# Fitting a minibinder to a barstar domain protein

The surface to be covered is mostly one helical face and a neighbouring strand, where leucines, valines and tyrosines lie among charged and polar side chains. It belongs to a barstar (barnase inhibitor) domain-containing protein from Bacteroidales, and the binder is a helical miniprotein of 82 residues.

Target sequence: MKKIIEIEGLEVQTIADCYRIFRDILKFPDYFSNNLNSFEECISDLSWFTEMPDFELVIYHSNCFMQKEPLERKEVLDILQKVDLNYYDRNAKQKFVVILK

Starting binder: GLEELARRVPEPDDRIVFDIGRAAREMLRKGATREEYEIALRLAREVAERTEDPGDRKIFERIAERLERAVAEAKAEEEAAQ

Predicted complex (target, then binder):
């Protein structure tokens, strides 16, 4: 099945906001360490969703997403694009699609 | 679609680059014509060559690899149908 994740870009202004919001929505496990490497590890995994859904992440007002920290914003968006493409490379039994609005 | 995004390649921003990657992946999953794959391949190669971001370069090199296979397979199917 498909799991739709809607992020309001206006509510995510810093990397700390990003870590908190994604952790809560995607139910990151206790080993999440609030850094970019841990963020990438957790969002690449998602195996705790046992029905193995297709994920669709929509970021609204994406120009405002993390605009206070533009270097960190680029790092996060790069991770999200990499995750989107990595799921395809695993022969696409499961998808992770990121849409910026 | 990918044709509309191709017209915007000369000055890609983060959103355009992201959308190009997503559109190419959808094309590979759903299938496309040889001509559509060739357009996407040229676009992916251009992004990989012009980007200053090593992450984007690596991603688009992977996309180009997949599109090269898709083009070769489509060409073989066209030749077999002749």
């Amino acid at each position: 099945m498909k799991k739709i994740i809607e992020i309001e870009g206006l509510e995510v202004q810093t990397i700390a906001d990003c870590y908190r919001i994604f952790r809560d929505i995607l139910k990151f496990p206790d080993y999440f360490s609030n850094n970019l490497n841990s963020f990438e590890e957790c969002i690449s995994d998602l195996s705790w969703f046992t029905e193995m859904p297709d994920f669709e992440l929509v970021i609204y007002h994406s120009n405002c997403f993390m605009q206070k920290e533009p270097l960190e914003r680029k790092e996060v968006l790069d991770i999200l694009q990499k995750v989107d493409l990595n799921y395809y490379d695993r022969n696409a039994k499961q998808k992770f699609v990121v849409i910026l609005k | 679609g990918l044709e509309e995004l191709a017209r915007r390649v000369p000055e890609p921003d983060d959103r355009i680059v992201f959308d190009i990657g997503r559109a190419a992946r959808e094309m590979l999953r759903k299938g496309a014509t040889r001509e559509e794959y060739e357009i996407a391949l040229r676009l992916a190669r251009e992004v990989a060559e012009r980007t200053e971001d090593p992450g984007d370069r690596k991603i688009f090199e992977r996309i180009a690899e997949r599109l090269e296979r898709a083009v070769a397979e489509a060409k073989a199917e066209e030749e077999a149908a002749q």

Every structure and every verdict on binding here comes from computation, not measurement.

## F60Y

The starting design, our current lead, cannot be placed reliably on the target, so binder Phe60 in helix 4 has no known partners. Does F60Y improve binding? No, it makes predicted binding worse. The variant also lacks a dependable placement, leaving no contacts to explain why.

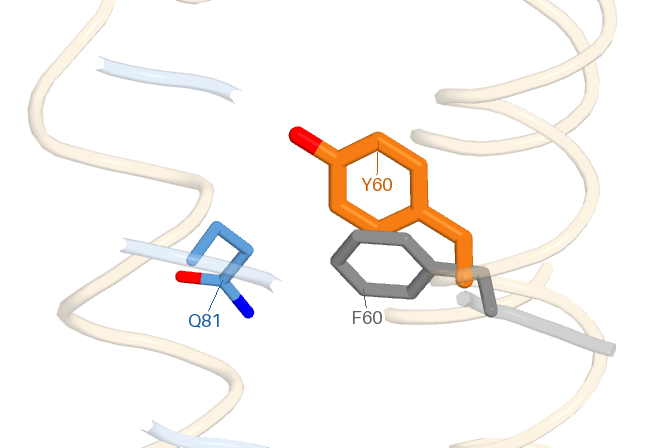
F60Y near target Gln81, with the old side chain gray, the new one orange and target residues blue. These views use one predicted model apiece and draw its polar contacts as dashes; the discussion ignores those that don't recur across predictions.

## V17Y

Binder Val17, in helix 2, likewise has no assignable contacts. How does a much larger tyrosine affect affinity? Predicted affinity decreases. The binder's position stays uncertain, and so does the cause.

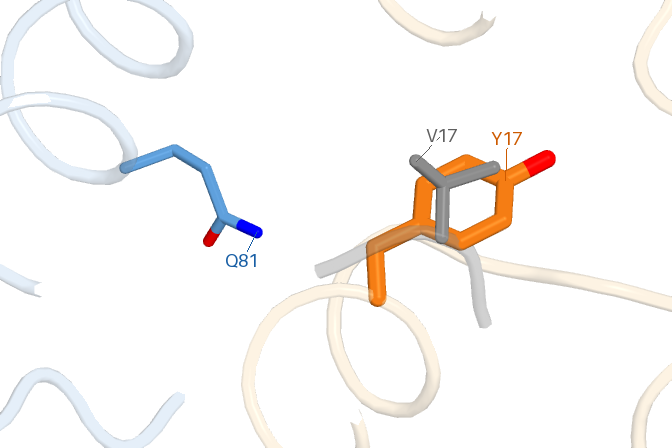
V17Y with target Gln81.

## L28A

Does trimming binder Leu28, another helix 2 residue without known partners, give stronger binding than the current lead? No, modelled binding weakens. Again there is no trustworthy complex to interpret.

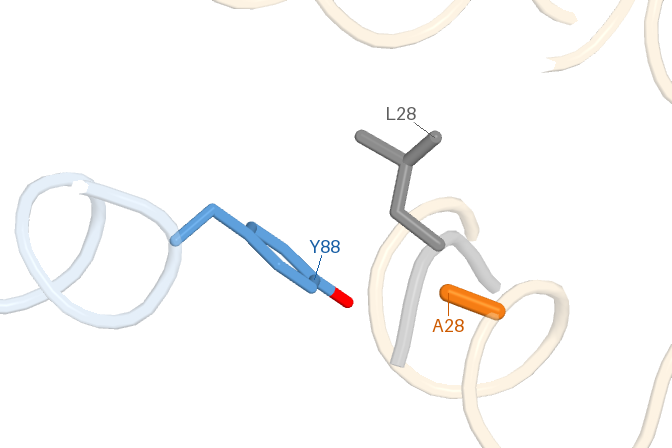
L28A with target Tyr88.

## R25L

Binder Arg25 also lies in helix 2, its contacts undefined. Is exchanging it for leucine harmful or helpful to the complex? Very helpful, by prediction. The binder now settles into place, with Leu25 against target Asp84, Leu85 and Tyr88. A compact hydrocarbon probably suits this partly nonpolar patch better than a long, charged side chain. R25L is carried forward in the current lead.

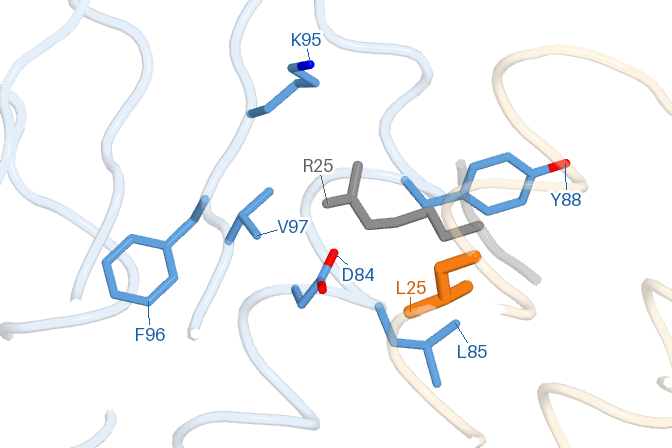
R25L with target Asp84, Leu85, Tyr88, Lys95, Phe96 and Val97.

## R29A

Binder Arg29, one turn along, forms a salt bridge with target Asp84, hydrogen-bonds to its backbone, and rests on Tyr88 and Lys95. Does R29A improve binding? No, computed binding is worse. Ala29 only grazes target Tyr88, and binder Leu25, Leu28 and Asp56 each lose a contact. Binder Arg22 takes over the pairing with Asp84, apparently without making up the loss.

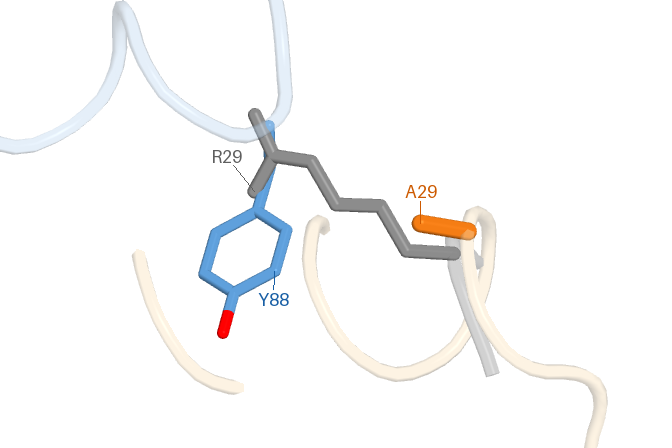
R29A with target Tyr88, the old binder laid onto the new pose.

## I59R

Binder Ile59, in helix 4, lies against target Asp78 and Gln81. What does arginine here do to affinity? It has no discernible predicted effect. Arg59 keeps both contacts, adding a salt bridge to Asp78 and a hydrogen bond to Gln81. These gains may be offset by the nearby positive charge of target Lys74 and by binder Leu25 parting from Tyr88. The current lead keeps Ile59.

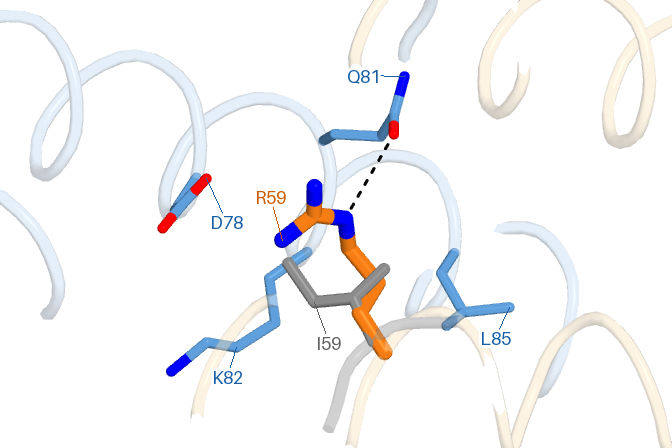
I59R with target Asp78, Gln81, Lys82 and Leu85.

## R66D

Binder Arg66, in helix 4, leans on target Tyr88 and pairs with Asp89. Does R66D bring stronger binding than the current lead? No, predicted binding weakens sharply, and the binder can no longer be placed with confidence. Setting a negative charge beside Asp89 probably turns attraction into repulsion.

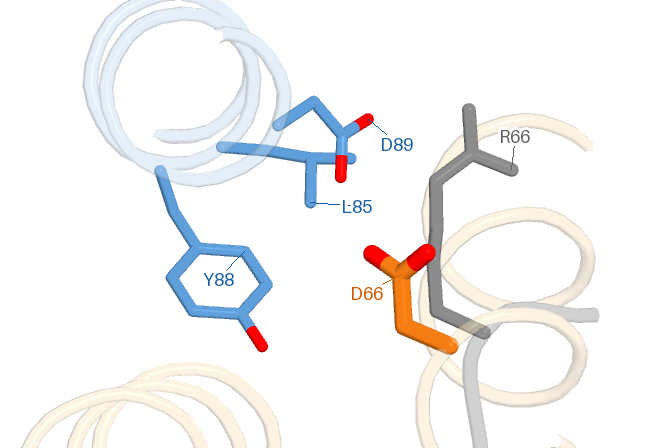
R66D with target Leu85, Tyr88 and Asp89.

## L28F

In the current lead, binder Leu28 touches target Tyr88. Is a phenylalanine here harmful or helpful? The model finds it very harmful. No reliable arrangement remains, perhaps because the rigid ring is too bulky for the space that leucine fills.

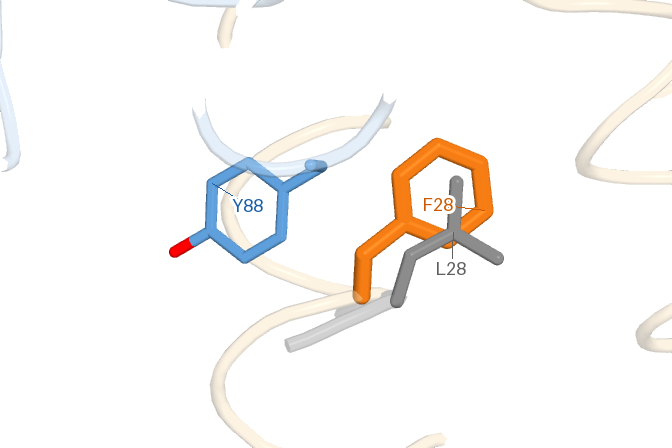
L28F with target Tyr88.

## R62K

Binder Arg62, in helix 4, lies on target Leu85, hydrogen-bonds to Asn86 and forms a salt bridge with Asp89. Does R62K improve binding? No, it makes predicted binding far worse. Lys62 retains only the Leu85 contact. Charge alone seems insufficient: arginine's longer reach and forked tip probably let it engage both polar partners.

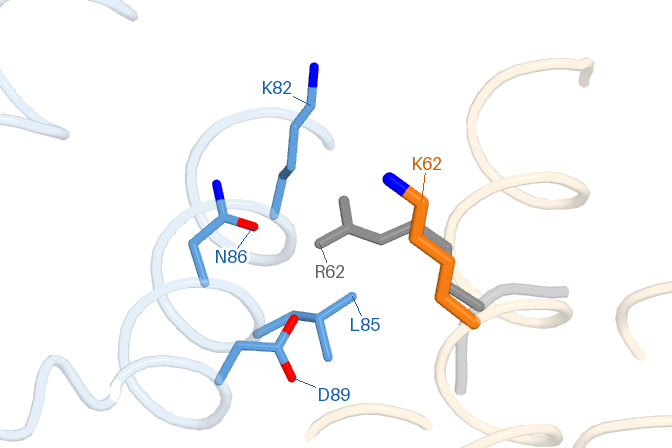
R62K with target Lys82, Leu85, Asn86 and Asp89.

## R22Y

Binder Arg22, in helix 2, rests on Val97 of the target's strand. How does R22Y affect affinity? Computed affinity falls steeply. Tyr22 hydrogen-bonds to the backbone of target Leu77 and Gln81 and covers Gln81, Val98 and Leu100. Binder Phe18 gives up those last three partners and moves to target Lys74 and Asp78, suggesting that the new ring displaces a more valuable one.

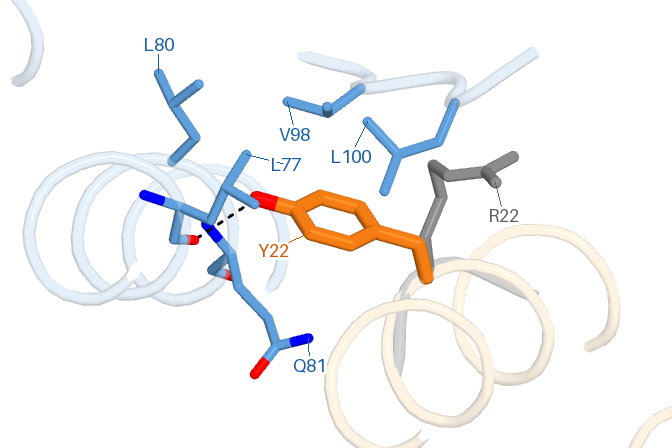
R22Y with target Leu77, Leu80, Gln81, Val98 and Leu100, the old binder laid onto the new pose.

## R66V

Return to binder Arg66 and its target partners, Tyr88 and Asp89. Does valine here give stronger binding than the current lead? No, modelled binding weakens. Val66 still touches Tyr88, while binder Arg69 picks up the salt bridge to Asp89. That partial rescue, and the absence of a repelling charge, may explain why valine costs less than aspartate.

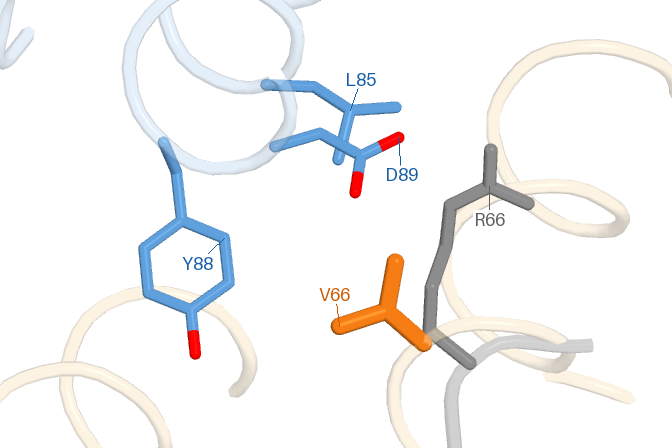
R66V with target Leu85, Tyr88 and Asp89.

## L28I

This substitution keeps the size of binder Leu28, which meets target Tyr88, but moves its branch point. Is that harmful or helpful? It is predicted to be very harmful. Ile28 makes no lasting target contact, binder Arg29 loses its bonds to Asp84, and binder Arg22 and Leu25 shift partners. Taken with L28F, this suggests that leucine's particular shape helps seat helix 2.

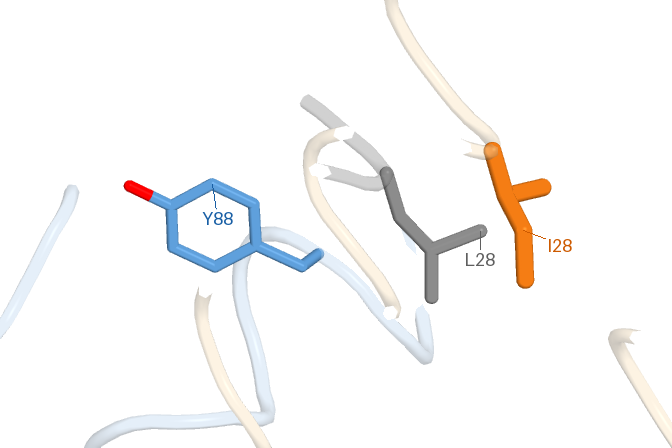
L28I with target Tyr88.

## F18L

Binder Phe18, in helix 2, nestles among target Leu77, Leu80, Gln81, Val98 and Leu100, and its backbone hydrogen-bonds to Gln81. Does F18L improve binding? No, predicted binding is far worse, and the binder's placement becomes uncertain. Leucine is probably too small to cover this mostly hydrophobic patch between helix and strand.

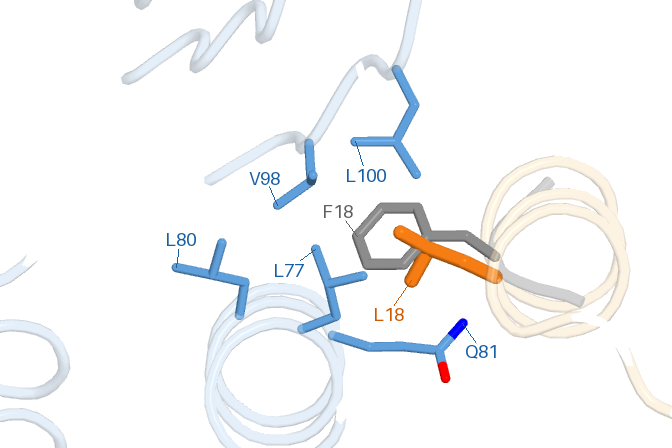
F18L with target Leu77, Leu80, Gln81, Val98 and Leu100.

## R62I

Binder Arg62 engages target Leu85, Asn86 and Asp89. What happens to affinity with isoleucine instead? Expected affinity drops greatly, and no dependable complex emerges. Isoleucine might suit Leu85, but it cannot supply the polar bonds that lysine also failed to keep.

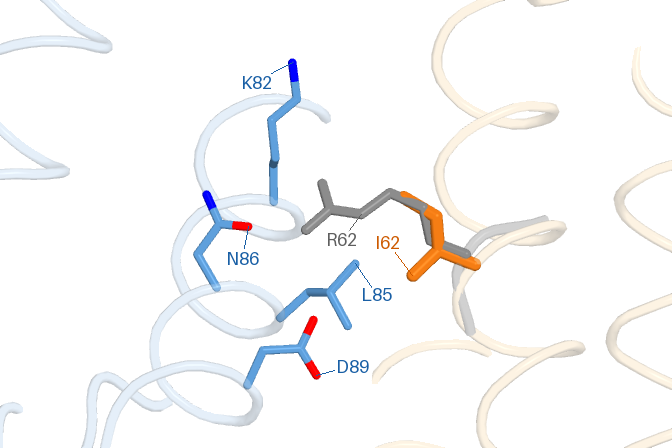
R62I with target Lys82, Leu85, Asn86 and Asp89.

## R29Y

Binder Arg29 holds target Asp84 and touches Tyr88 and Lys95. Does tyrosine here bring stronger binding than the current lead? No, computed binding weakens greatly. Tyr29 hydrogen-bonds to target Tyr87 and, through its own backbone, to Arg90, lying against both and Tyr88. However, the bonds from this position to Asp84 vanish, and binder Leu25, Leu28 and Ile59 each lose a contact. As with alanine, removing the arginine seems to let the interface slip.

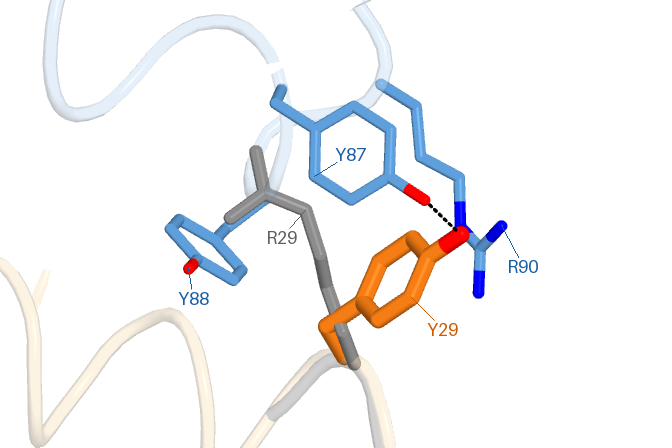
R29Y with target Tyr87, Tyr88 and Arg90, the old binder laid onto the new pose.

## F60Y on the R25L background

With Leu25 present, binder Phe60 just brushes target Gln81. Is F60Y harmful or helpful in this setting? Neither; the prediction is roughly neutral. Tyr60 meets Gln81 and hydrogen-bonds to it, perhaps only replacing bonds to water. The current lead keeps Phe60. The same substitution hurt the starting design, so a verdict can depend on its background.

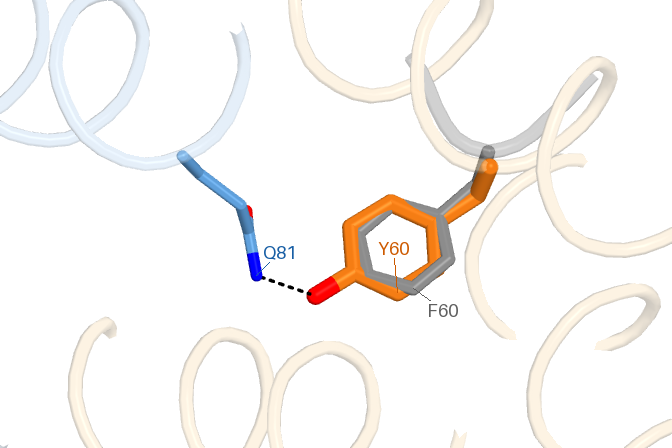
F60Y with target Gln81.

## F18Y

Binder Phe18 sits against target Leu77, Leu80, Gln81, Val98 and Leu100. Does adding a hydroxyl to its ring improve binding? Yes, predicted binding improves greatly. Tyr18 keeps the same packing partners, although the backbone hydrogen bond to Gln81 is gone, and binder Arg15 gains a contact with target Asn63. The retained ring probably preserves the fit that leucine lost, but these contacts do not explain so large a gain. This variant becomes the current lead.

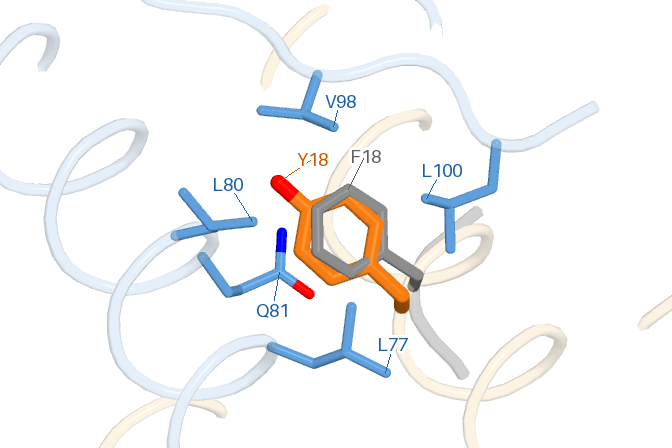
F18Y with target Leu77, Leu80, Gln81, Val98 and Leu100.

## What this target wants from a binder

The best design overall is F18Y+R25L, predicted to bind far better than the start and to form a well-defined interface.

Final binder: GLEELARRVPEPDDRIVYDIGRAALEMLRKGATREEYEIALRLAREVAERTEDPGDRKIFERIAERLERAVAEAKAEEEAAQ

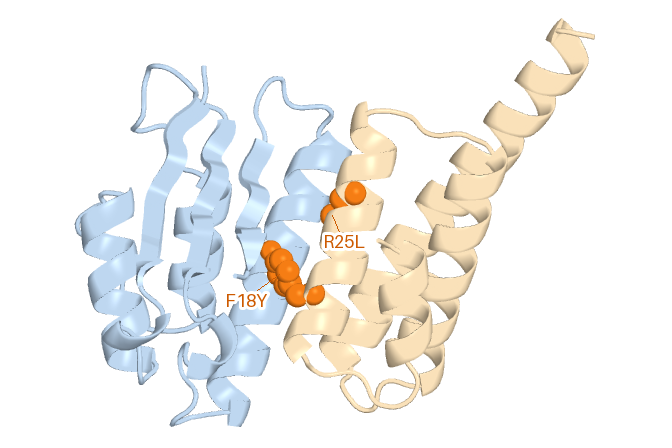
The final complex, with the target pale blue, the binder pale orange and the F18Y+R25L side chains as orange spheres.

On binder helix 2, the predictions favor an aromatic ring at position 18, tyrosine over phenylalanine, for the patch around target Leu77, Leu80, Val98 and Leu100. They favor leucine at 25, against target Leu85 and Tyr88, and specifically leucine at 28, beside Tyr88.

Around this packing, they favor arginines facing the target's acids: binder Arg29 for Asp84, and Arg62 and Arg66 of helix 4 for Asp89. Even lysine is a poor replacement at 62.

The predictions argue against arginine at binder position 25, a negative charge at 66, a smaller side chain such as leucine at 18, and a competing tyrosine at 22. Extra polar bonds from 59 or 60 bring no clear predicted benefit, so judge each new contact together with what it displaces.